# Editing an antibody Fv against a RelE/ParE family toxin

The target is a RelE/ParE family toxin from a type II toxin-antitoxin system in Bacteroidota, possibly a single domain of the protein.

Target sequence: MEIIYKKRFLKDLKSIPAKAQLAIKSVLDSLRNSDSLETANVDYLKMEGQRPGGNYYRIRIGQYRMGIEYVHPDLVVIMVAVRGGFYNAFPPK

Starting antibody Fv: VH: EVQLVQSGAEVKKPGESLKISCKGSGYTFTDYYIGWVRQMPGKGLEWMGMIYPGNSYTYYSEKFKVQVTISADKSISTAYLQWSSLKASDTAMYYCARISNIGSETFDYWGQGTLVTVSS VL: DIVMTQTPLSLSVTPGQPASISCRSSQSLVTLDGDNTLHWYLQKPGQSPQLLIYEASNRASGVPDRFSGSGSGTDFTLKISRVEAEDVGVYYCMQNLQRPFTFGQGTKVEIK

The predicted pose of the binder on its target:
Amino acid sequence: MEIIYKKRFLKDLKSIPAKAQLAIKSVLDSLRNSDSLETANVDYLKMEGQRPGGNYYRIRIGQYRMGIEYVHPDLVVIMVAVRGGFYNAFPPK
Amino acid sequence: EVQLVQSGAEVKKPGESLKISCKGSGYTFTDYYIGWVRQMPGKGLEWMGMIYPGNSYTYYSEKFKVQVTISADKSISTAYLQWSSLKASDTAMYYCARISNIGSETFDYWGQGTLVTVSS
Amino acid sequence: DIVMTQTPLSLSVTPGQPASISCRSSQSLVTLDGDNTLHWYLQKPGQSPQLLIYEASNRASGVPDRFSGSGSGTDFTLKISRVEAEDVGVYYCMQNLQRPFTFGQGTKVEIK
Repeated sequence: MEIIYKKRFLKDLKSIPAKAQLAIKSVLDSLRNSDSLETANVDYLKMEGQRPGGNYYRIRIGQYRMGIEYVHPDLVVIMVAVRGGFYNAFPPK
Repeated sequence: EVQLVQSGAEVKKPGESLKISCKGSGYTFTDYYIGWVRQMPGKGLEWMGMIYPGNSYTYYSEKFKVQVTISADKSISTAYLQWSSLKASDTAMYYCARISNIGSETFDYWGQGTLVTVSS
Repeated sequence: DIVMTQTPLSLSVTPGQPASISCRSSQSLVTLDGDNTLHWYLQKPGQSPQLLIYEASNRASGVPDRFSGSGSGTDFTLKISRVEAEDVGVYYCMQNLQRPFTFGQGTKVEIK
């Protein structure tokens, strides 16, 4: 899959410990090497509470949650945060 | 309204197979994990594992990994818990529960339970 | 696995009196941004469990304000300010910081 990174995600990474950055990179590699989100063998779910036409998902990476927008085959990485801060900010309004 | 409706009570003998069901309604079934929880007679709750019906991704507690199979049929909004060979120690109440996909990631809705009795 | 230990295992309470239940975890349940991944469930007689408190101190929808949760890290407390007959059942703490998710042994609350 082709992956697009939002500036917010790149900023979020700067505040994340190096060990967690490696885990996030491993998940991104799995997504990149897969044909679809469904086949990437990642711990994802579709976010509820979004309007019809919303395509926001989150991926669990230890204590972190990575927010994505996914319309096959395009995947946009929007943000990453620890669980509590993540659910306060994602999905986008 | 969100509902999880489980299949009825089962009385089985050791060595028999069994597949119990949990049908979800009132929400998008494929968007939420379904967990399975065991409660042995007079005992507490034990988390067995879960499935994401959207892609059939499963996670098992190590205690249950080789003892049961968790599956789903998203076309009929149903999750399953299955034994290939029941033991008397499998006698328990089995609950399915939906895991919230926002906020606390807690079990927000529970099925009514399926009592499984395995007697020699 | 994170071991969850509840005390007491059984509690007999005069109606209208307070009750307090302790839950201890074998390791901290606090996330890196300070959230407690400790939740309380109530199983009333003959019923399925129901969520009572999430993230240590937040009441679930429809839960009366006589229920309160407190604590952080490894030590957590559920309090009922005035026990009513409908509060009878088994209370479980549960952690979902990491898999496998684990419950405490349960605390049976009875009216005497």

Numbering is sequential along each chain and follows no antibody scheme. The site on the toxin includes an exposed strand at Tyr44 to Lys46 with acidic Glu38, Asp43 and Glu48 nearby, a basic pair at Arg58 and Arg60, and a mostly helical stretch from Val82 to Asn88.

All structures and effects on binding here are computed, not measured. Each step edits the current lead, the best design so far, and is compared with it.

## Step 1: Heavy-chain Tyr32 to Arg and Ser104 to Tyr

With heavy-chain Tyr32 to Arg and Ser104 to Tyr, the modelled interface deteriorates sharply. In the lead, Tyr32 hydrogen-bonds to target Glu48, and the Ser104 backbone to target Arg83. The variant cannot be placed reliably, and neither edit can be singled out.

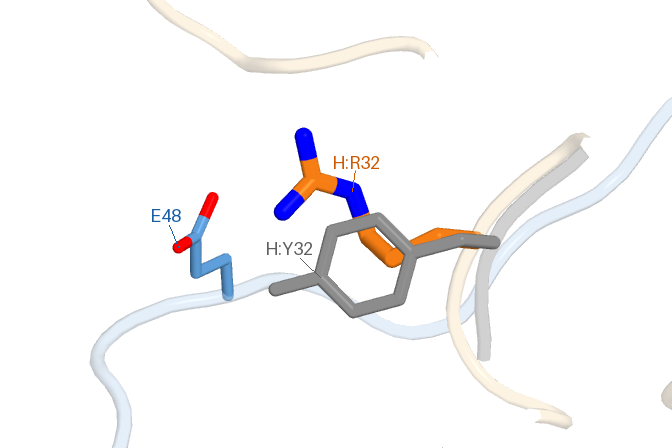
Heavy-chain Tyr32 to Arg, with the old side chain gray, the new one orange and target Glu48 blue. In every panel, a dashed line is a polar contact in that particular model; the text counts only contacts that most of the models share.

## Step 2: Heavy-chain Asn55 to Ser, light-chain Asn96 to Asp

Heavy-chain Asn55 to Ser and light-chain Asn96 to Asp improve the modelled interface, and both are carried forward. Ser55 rests against target Glu38 and Tyr44, as Asn did. Asp96, in CDR-L3, turns a hydrogen bond with target Arg83 into a salt bridge and keeps its backbone bond. That charge pairing is a plausible cause, though it is not tested alone.

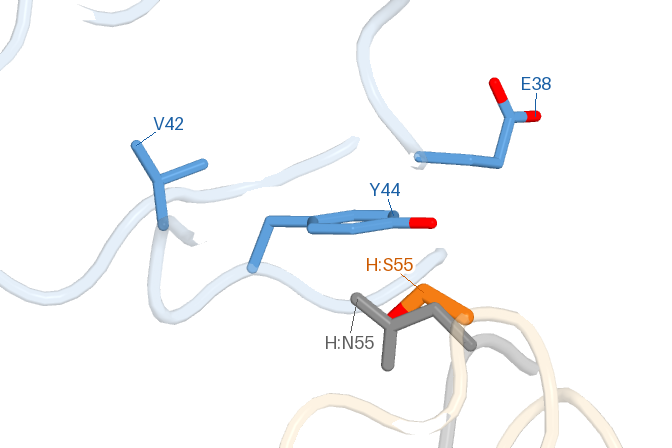
Heavy-chain Asn55 to Ser beside target Glu38, Val42 and Tyr44.

## Step 3: Heavy-chain Tyr52 to Phe, light-chain Arg99 to His

After heavy-chain Tyr52 to Phe and light-chain Arg99 to His, the modelled interface deteriorates greatly. Phe lacks the hydroxyl that bonds to the backbone of target Lys46, and the short, mostly neutral His is unlikely to preserve Arg99's salt bridge with target Asp43. No dependable structure emerges to confirm either explanation.

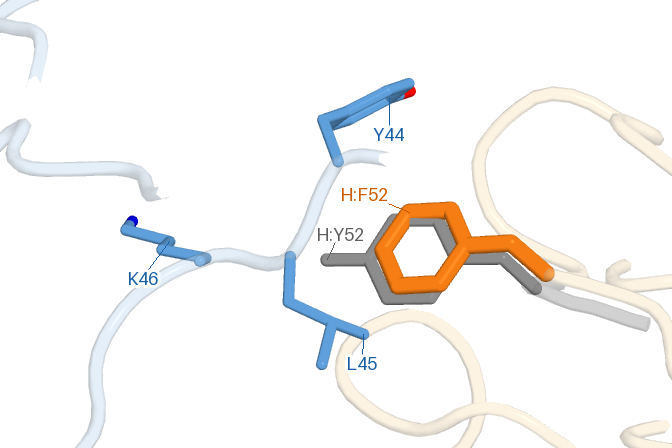
Heavy-chain Tyr52 to Phe beside target Tyr44, Leu45 and Lys46.

## Step 4: Heavy-chain Tyr52 to Thr, light-chain Leu32 to Arg

Pairing heavy-chain Tyr52 to Thr with light-chain Leu32 to Arg makes the modelled interface deteriorate severely. Thr52 hardly reaches target Tyr44 and Leu45, which the ring covered. Arg32 gains a hydrogen bond to target Tyr64 but gives up packing against target Gln63. Either loss could contribute.

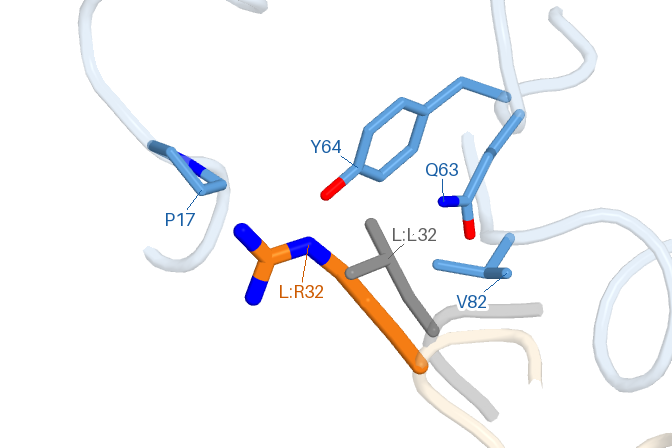
Light-chain Leu32 to Arg near target Gln63, Tyr64 and Val82.

## Step 5: Heavy-chain Gly103 to Trp, light-chain Thr37 to Gln

Heavy-chain Gly103 to Trp and light-chain Thr37 to Gln bring a large deterioration in the modelled interface. Trp103 only grazes target Arg83, while Gln37 presses against it. Light-chain Asp96 loses its backbone bond to that arginine, and heavy-chain Glu105 its salt bridge with target Arg65, suggesting that the added bulk disturbs its neighbours.

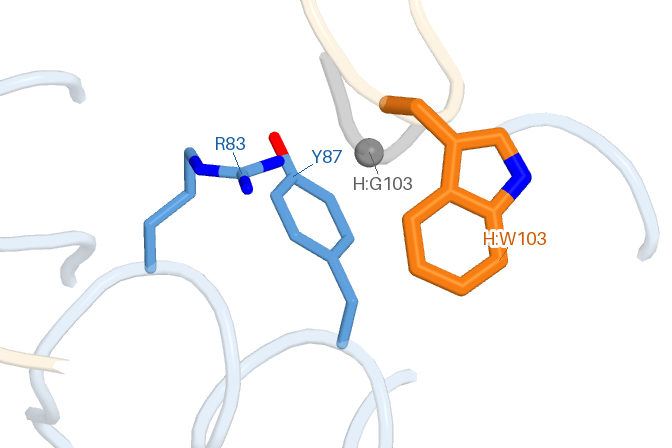
Heavy-chain Gly103 to Trp near target Arg83 and Tyr87.

## Step 6: Light-chain Arg99 to Asn

With light-chain Arg99 to Asn alone, the modelled interface deteriorates steeply, leaving the complex's geometry uncertain. Arg99 lies close to target Arg58 and Arg60, where removing a positive charge might look helpful. Its salt bridge to target Asp43 and packing against Arg60 apparently outweigh the repulsion.

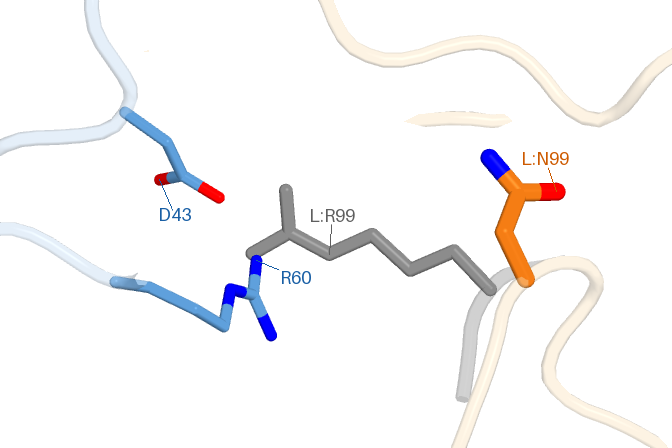
Light-chain Arg99 to Asn beside target Asp43 and Arg60.

## Step 7: Heavy-chain Ile102 to Gly and Gly103 to Arg

Heavy-chain Ile102 to Gly and Gly103 to Arg improve the modelled interface, and both join the current lead. Gly102 gives up isoleucine's packing against target Glu48 and Tyr87. Arg103 now lies against Tyr87, hydrogen-bonds to target Asn88 and uses its backbone to bond to target Arg83. Glycine's flexibility may help CDR-H3 position the arginine, but the gain belongs to the pair.

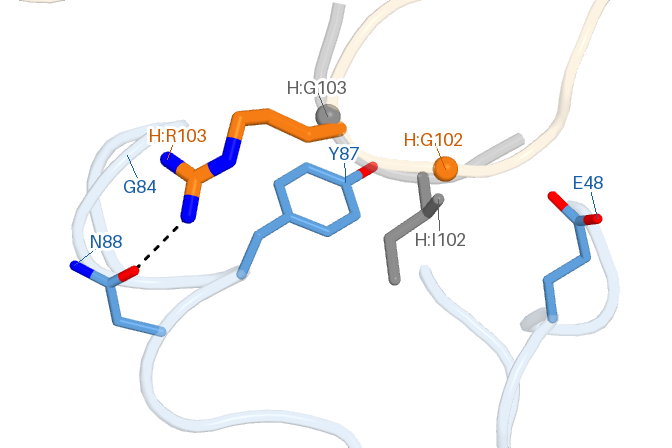
Heavy-chain Ile102 to Gly and Gly103 to Arg with target Glu48, Gly84, Tyr87 and Asn88.

## Step 8: Light-chain Arg99 to Ser

Light-chain Arg99 to Ser makes the modelled interface deteriorate. Serine loses the salt bridge to target Asp43 and scarcely meets target Arg60, again suggesting a need for reach and positive charge.

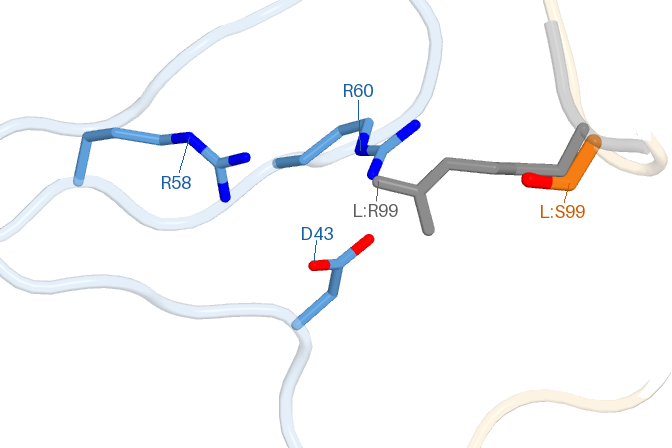
Light-chain Arg99 to Ser near target Asp43, Arg58 and Arg60.

## Step 9: Heavy-chain Ser55 to Arg

Under heavy-chain Ser55 to Arg, the modelled interface deteriorates heavily. Arginine still touches target Tyr44 but loses contact with target Glu38 instead of pairing with it, and heavy-chain Asp31 parts from target Lys46. The long side chain probably fits poorly in this part of CDR-H2.

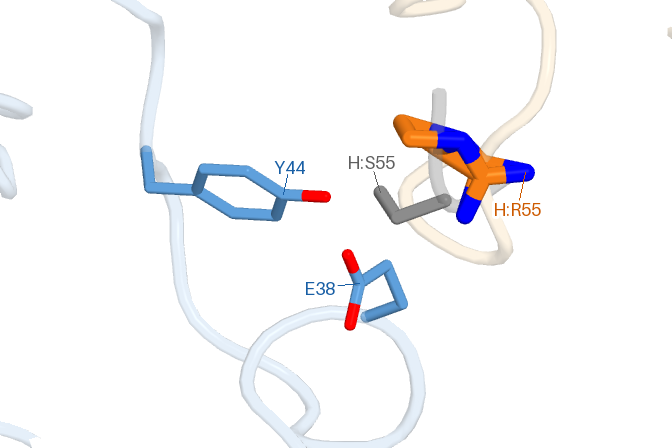
Heavy-chain Ser55 to Arg beside target Glu38 and Tyr44.

## Step 10: Light-chain Leu32 to Arg

When light-chain Leu32 to Arg is made by itself, the modelled interface deteriorates. Its backbone bond to target Gln63 and contact with target Val82 survive, but packing against target Gln63 and Tyr64 goes. This patch seems to suit a compact hydrophobic side chain.

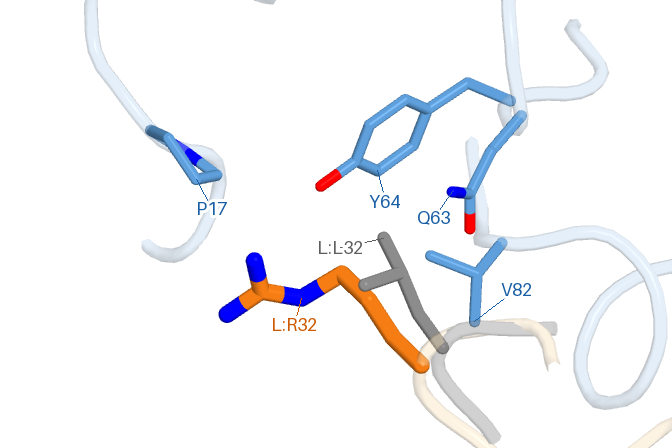
Light-chain Leu32 to Arg with target Gln63, Tyr64 and Val82.

## Step 11: Heavy-chain Tyr33 to Phe and Gly54 to Trp

Heavy-chain Tyr33 to Phe and Gly54 to Trp leave the modelled interface about level, so neither is kept. Phe33 stays against target Leu45 but cannot hydrogen-bond to target Asp43 or the Tyr44 backbone. Trp54 adds packing and a hydrogen bond with target Glu38, which may offset the loss.

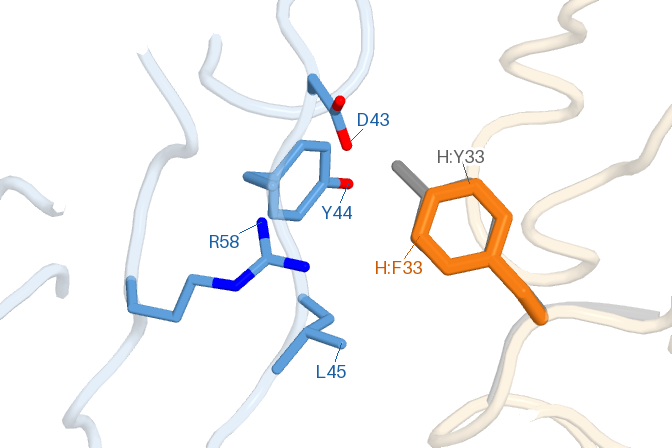
Heavy-chain Tyr33 to Phe near target Asp43, Tyr44, Leu45 and Arg58.

## Step 12: Heavy-chain Ser55 to Leu

Heavy-chain Ser55 to Leu causes the modelled interface to deteriorate drastically. There is no trustworthy complex to inspect, but the result fits step 9: room beside target Glu38 and Tyr44 appears limited at this position.

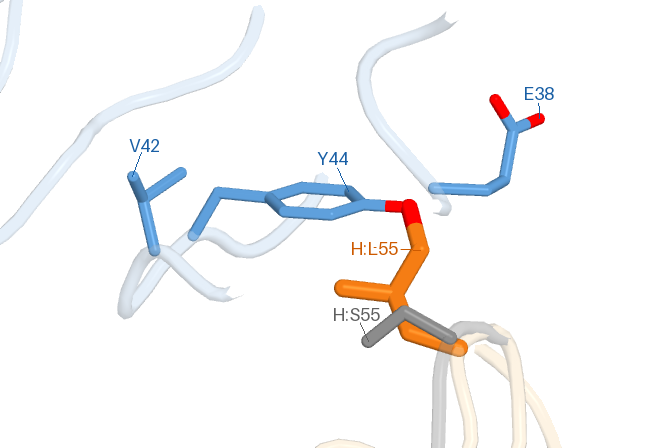
Heavy-chain Ser55 to Leu beside target Glu38, Val42 and Tyr44.

## Step 13: Heavy-chain Ser55 to Asn, light-chain Asp33 to Leu

With heavy-chain Ser55 to Asn and light-chain Asp33 to Leu, the modelled interface deteriorates sharply, and the binding mode is unresolved. Leucine cannot reproduce Asp33's hydrogen bonds to the backbone of target Gly84 and Gly85. Since the starting design accommodates Asn55, Leu33 is the likelier cause, though unproven.

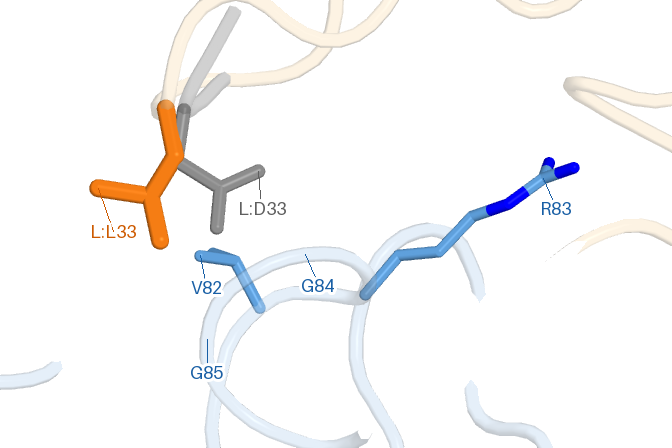
Light-chain Asp33 to Leu alongside target Val82 through Gly85.

## Step 14: Heavy-chain Arg103 to Asp, light-chain Asp33 to Val

Combining heavy-chain Arg103 to Asp with light-chain Asp33 to Val makes the modelled interface deteriorate greatly. Asp103 gains a bond to the backbone of target Gly84 but loses target Tyr87 and Asn88. Val33 keeps aspartate's packing without its hydrogen bonds. Both edits may loosen the hold on this helical stretch.

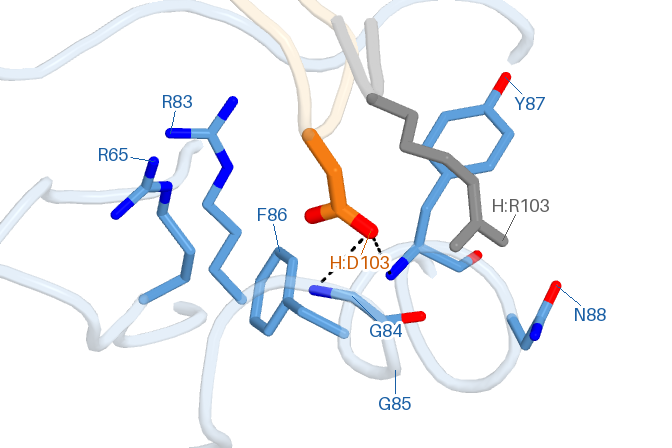
Heavy-chain Arg103 to Asp near target Arg83, Gly84, Tyr87 and Asn88.

## Step 15: Heavy-chain Tyr52 to Asn

With heavy-chain Tyr52 to Asn, the modelled interface improves greatly, and the variant becomes the current lead. The ring's packing and its bond to the backbone of target Lys46 give way to a hydrogen bond with the backbone of target Tyr44. Heavy-chain Tyr33 releases that same residue and bonds to target Arg58, while heavy-chain Arg103 gains contact with target Gly84.

A short amide may let the loops settle better while still holding the strand. Small size alone seems insufficient, as threonine forms no such bond in step 4.

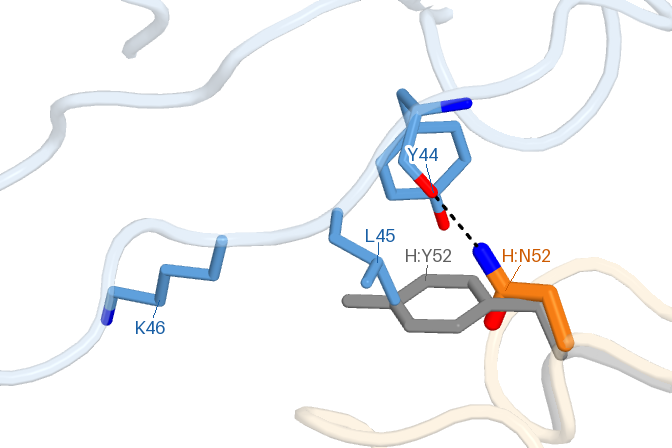
Heavy-chain Tyr52 to Asn beside target Tyr44, Leu45 and Lys46.

## Step 16: Heavy-chain Asn52 to Leu and Ser55 to Phe

After heavy-chain Asn52 to Leu and Ser55 to Phe, the modelled interface deteriorates severely, with no reliable placement on the toxin. Leucine's side chain cannot hydrogen-bond to the backbone of target Tyr44, and phenylalanine adds bulk where arginine and leucine each fare badly. Either edit might suffice.

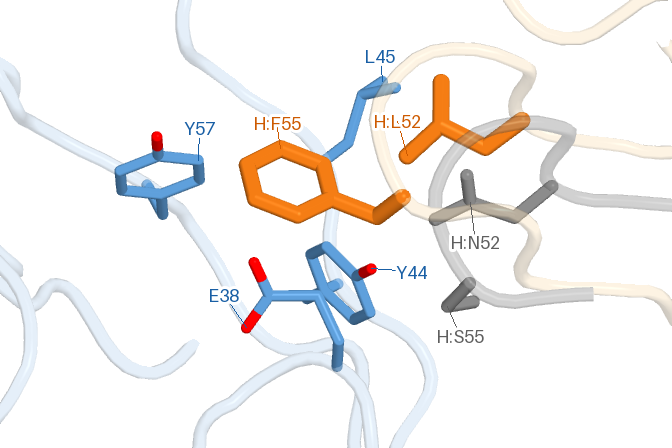
Heavy-chain Asn52 to Leu and Ser55 to Phe near target Glu38, Tyr44 and Leu45.

## Step 17: Heavy-chain Tyr57 to Arg and Arg103 to Tyr

Following heavy-chain Tyr57 to Arg and Arg103 to Tyr, the modelled interface holds roughly steady, and the current lead stays. Arg57 trades contact with target Asp43 for a hydrogen bond to target Asn41, while heavy-chain Tyr59 takes up Asp43. Tyr103 loses the bonds to target Gly84 and Asn88 but lies against target Arg83, Gly84 and Tyr87. Gains and losses may cancel.

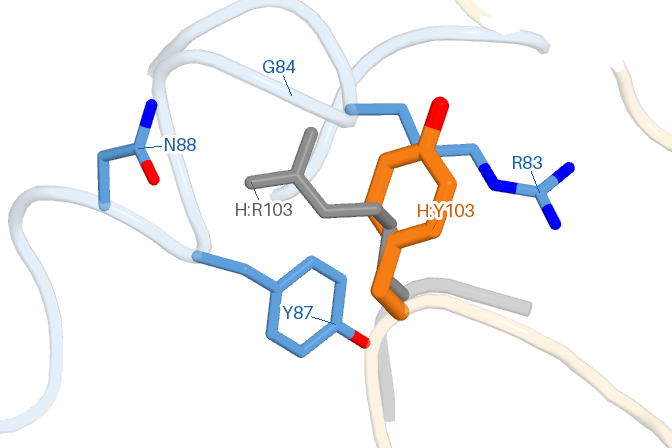
Heavy-chain Arg103 to Tyr with target Arg83, Gly84, Tyr87 and Asn88.

## The final design

The best design comes from step 15, and its modelled interface is greatly improved over the start. It carries heavy-chain Tyr52 to Asn, Asn55 to Ser, Ile102 to Gly and Gly103 to Arg, plus light-chain Asn96 to Asp.

Final sequence: VH: EVQLVQSGAEVKKPGESLKISCKGSGYTFTDYYIGWVRQMPGKGLEWMGMINPGSSYTYYSEKFKVQVTISADKSISTAYLQWSSLKASDTAMYYCARISNGRSETFDYWGQGTLVTVSS VL: DIVMTQTPLSLSVTPGQPASISCRSSQSLVTLDGDNTLHWYLQKPGQSPQLLIYEASNRASGVPDRFSGSGSGTDFTLKISRVEAEDVGVYYCMQDLQRPFTFGQGTKVEIK

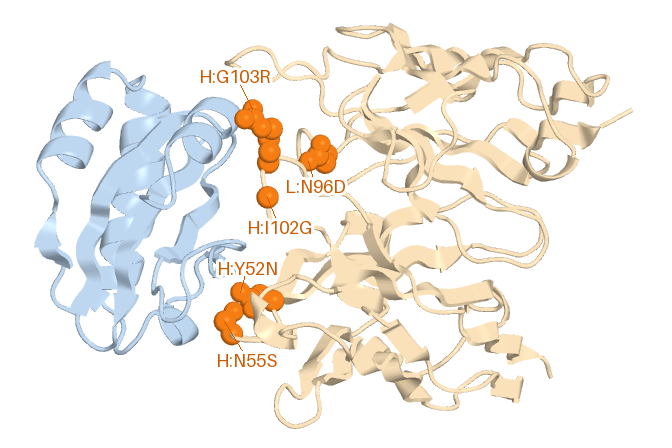
The final complex, with the target pale blue, the binder pale orange and side chains that differ from the start as orange spheres.

## What this target wants from a binder

Along the target's Tyr44 strand, the predictions favor Asn at heavy-chain 52 to bond with the backbone, and a small Ser at heavy-chain 55. They also favor Arg at light-chain 99 to reach target Asp43, and hydrophobic Leu at light-chain 32 against target Gln63, Tyr64 and Val82. Single edits support each of these choices.

From target Arg83 to Asn88, the evidence comes from paired edits. It favors Asp at light-chain 96 for the salt bridge, Asp at light-chain 33 for bonds to the target backbone, and heavy-chain Gly102 with Arg103, where Tyr may also serve. Heavy-chain Tyr33 bonds to target Asp43 and Arg58, and the untested heavy-chain Glu105 pairs with target Arg58 and Arg60.

The predictions disfavor bulk at heavy-chain 55, short neutral residues at light-chain 99 and Arg at light-chain 32. With less certainty, they also argue against purely hydrophobic side chains at heavy-chain 52 and light-chain 33, where the target offers backbone groups for hydrogen bonding.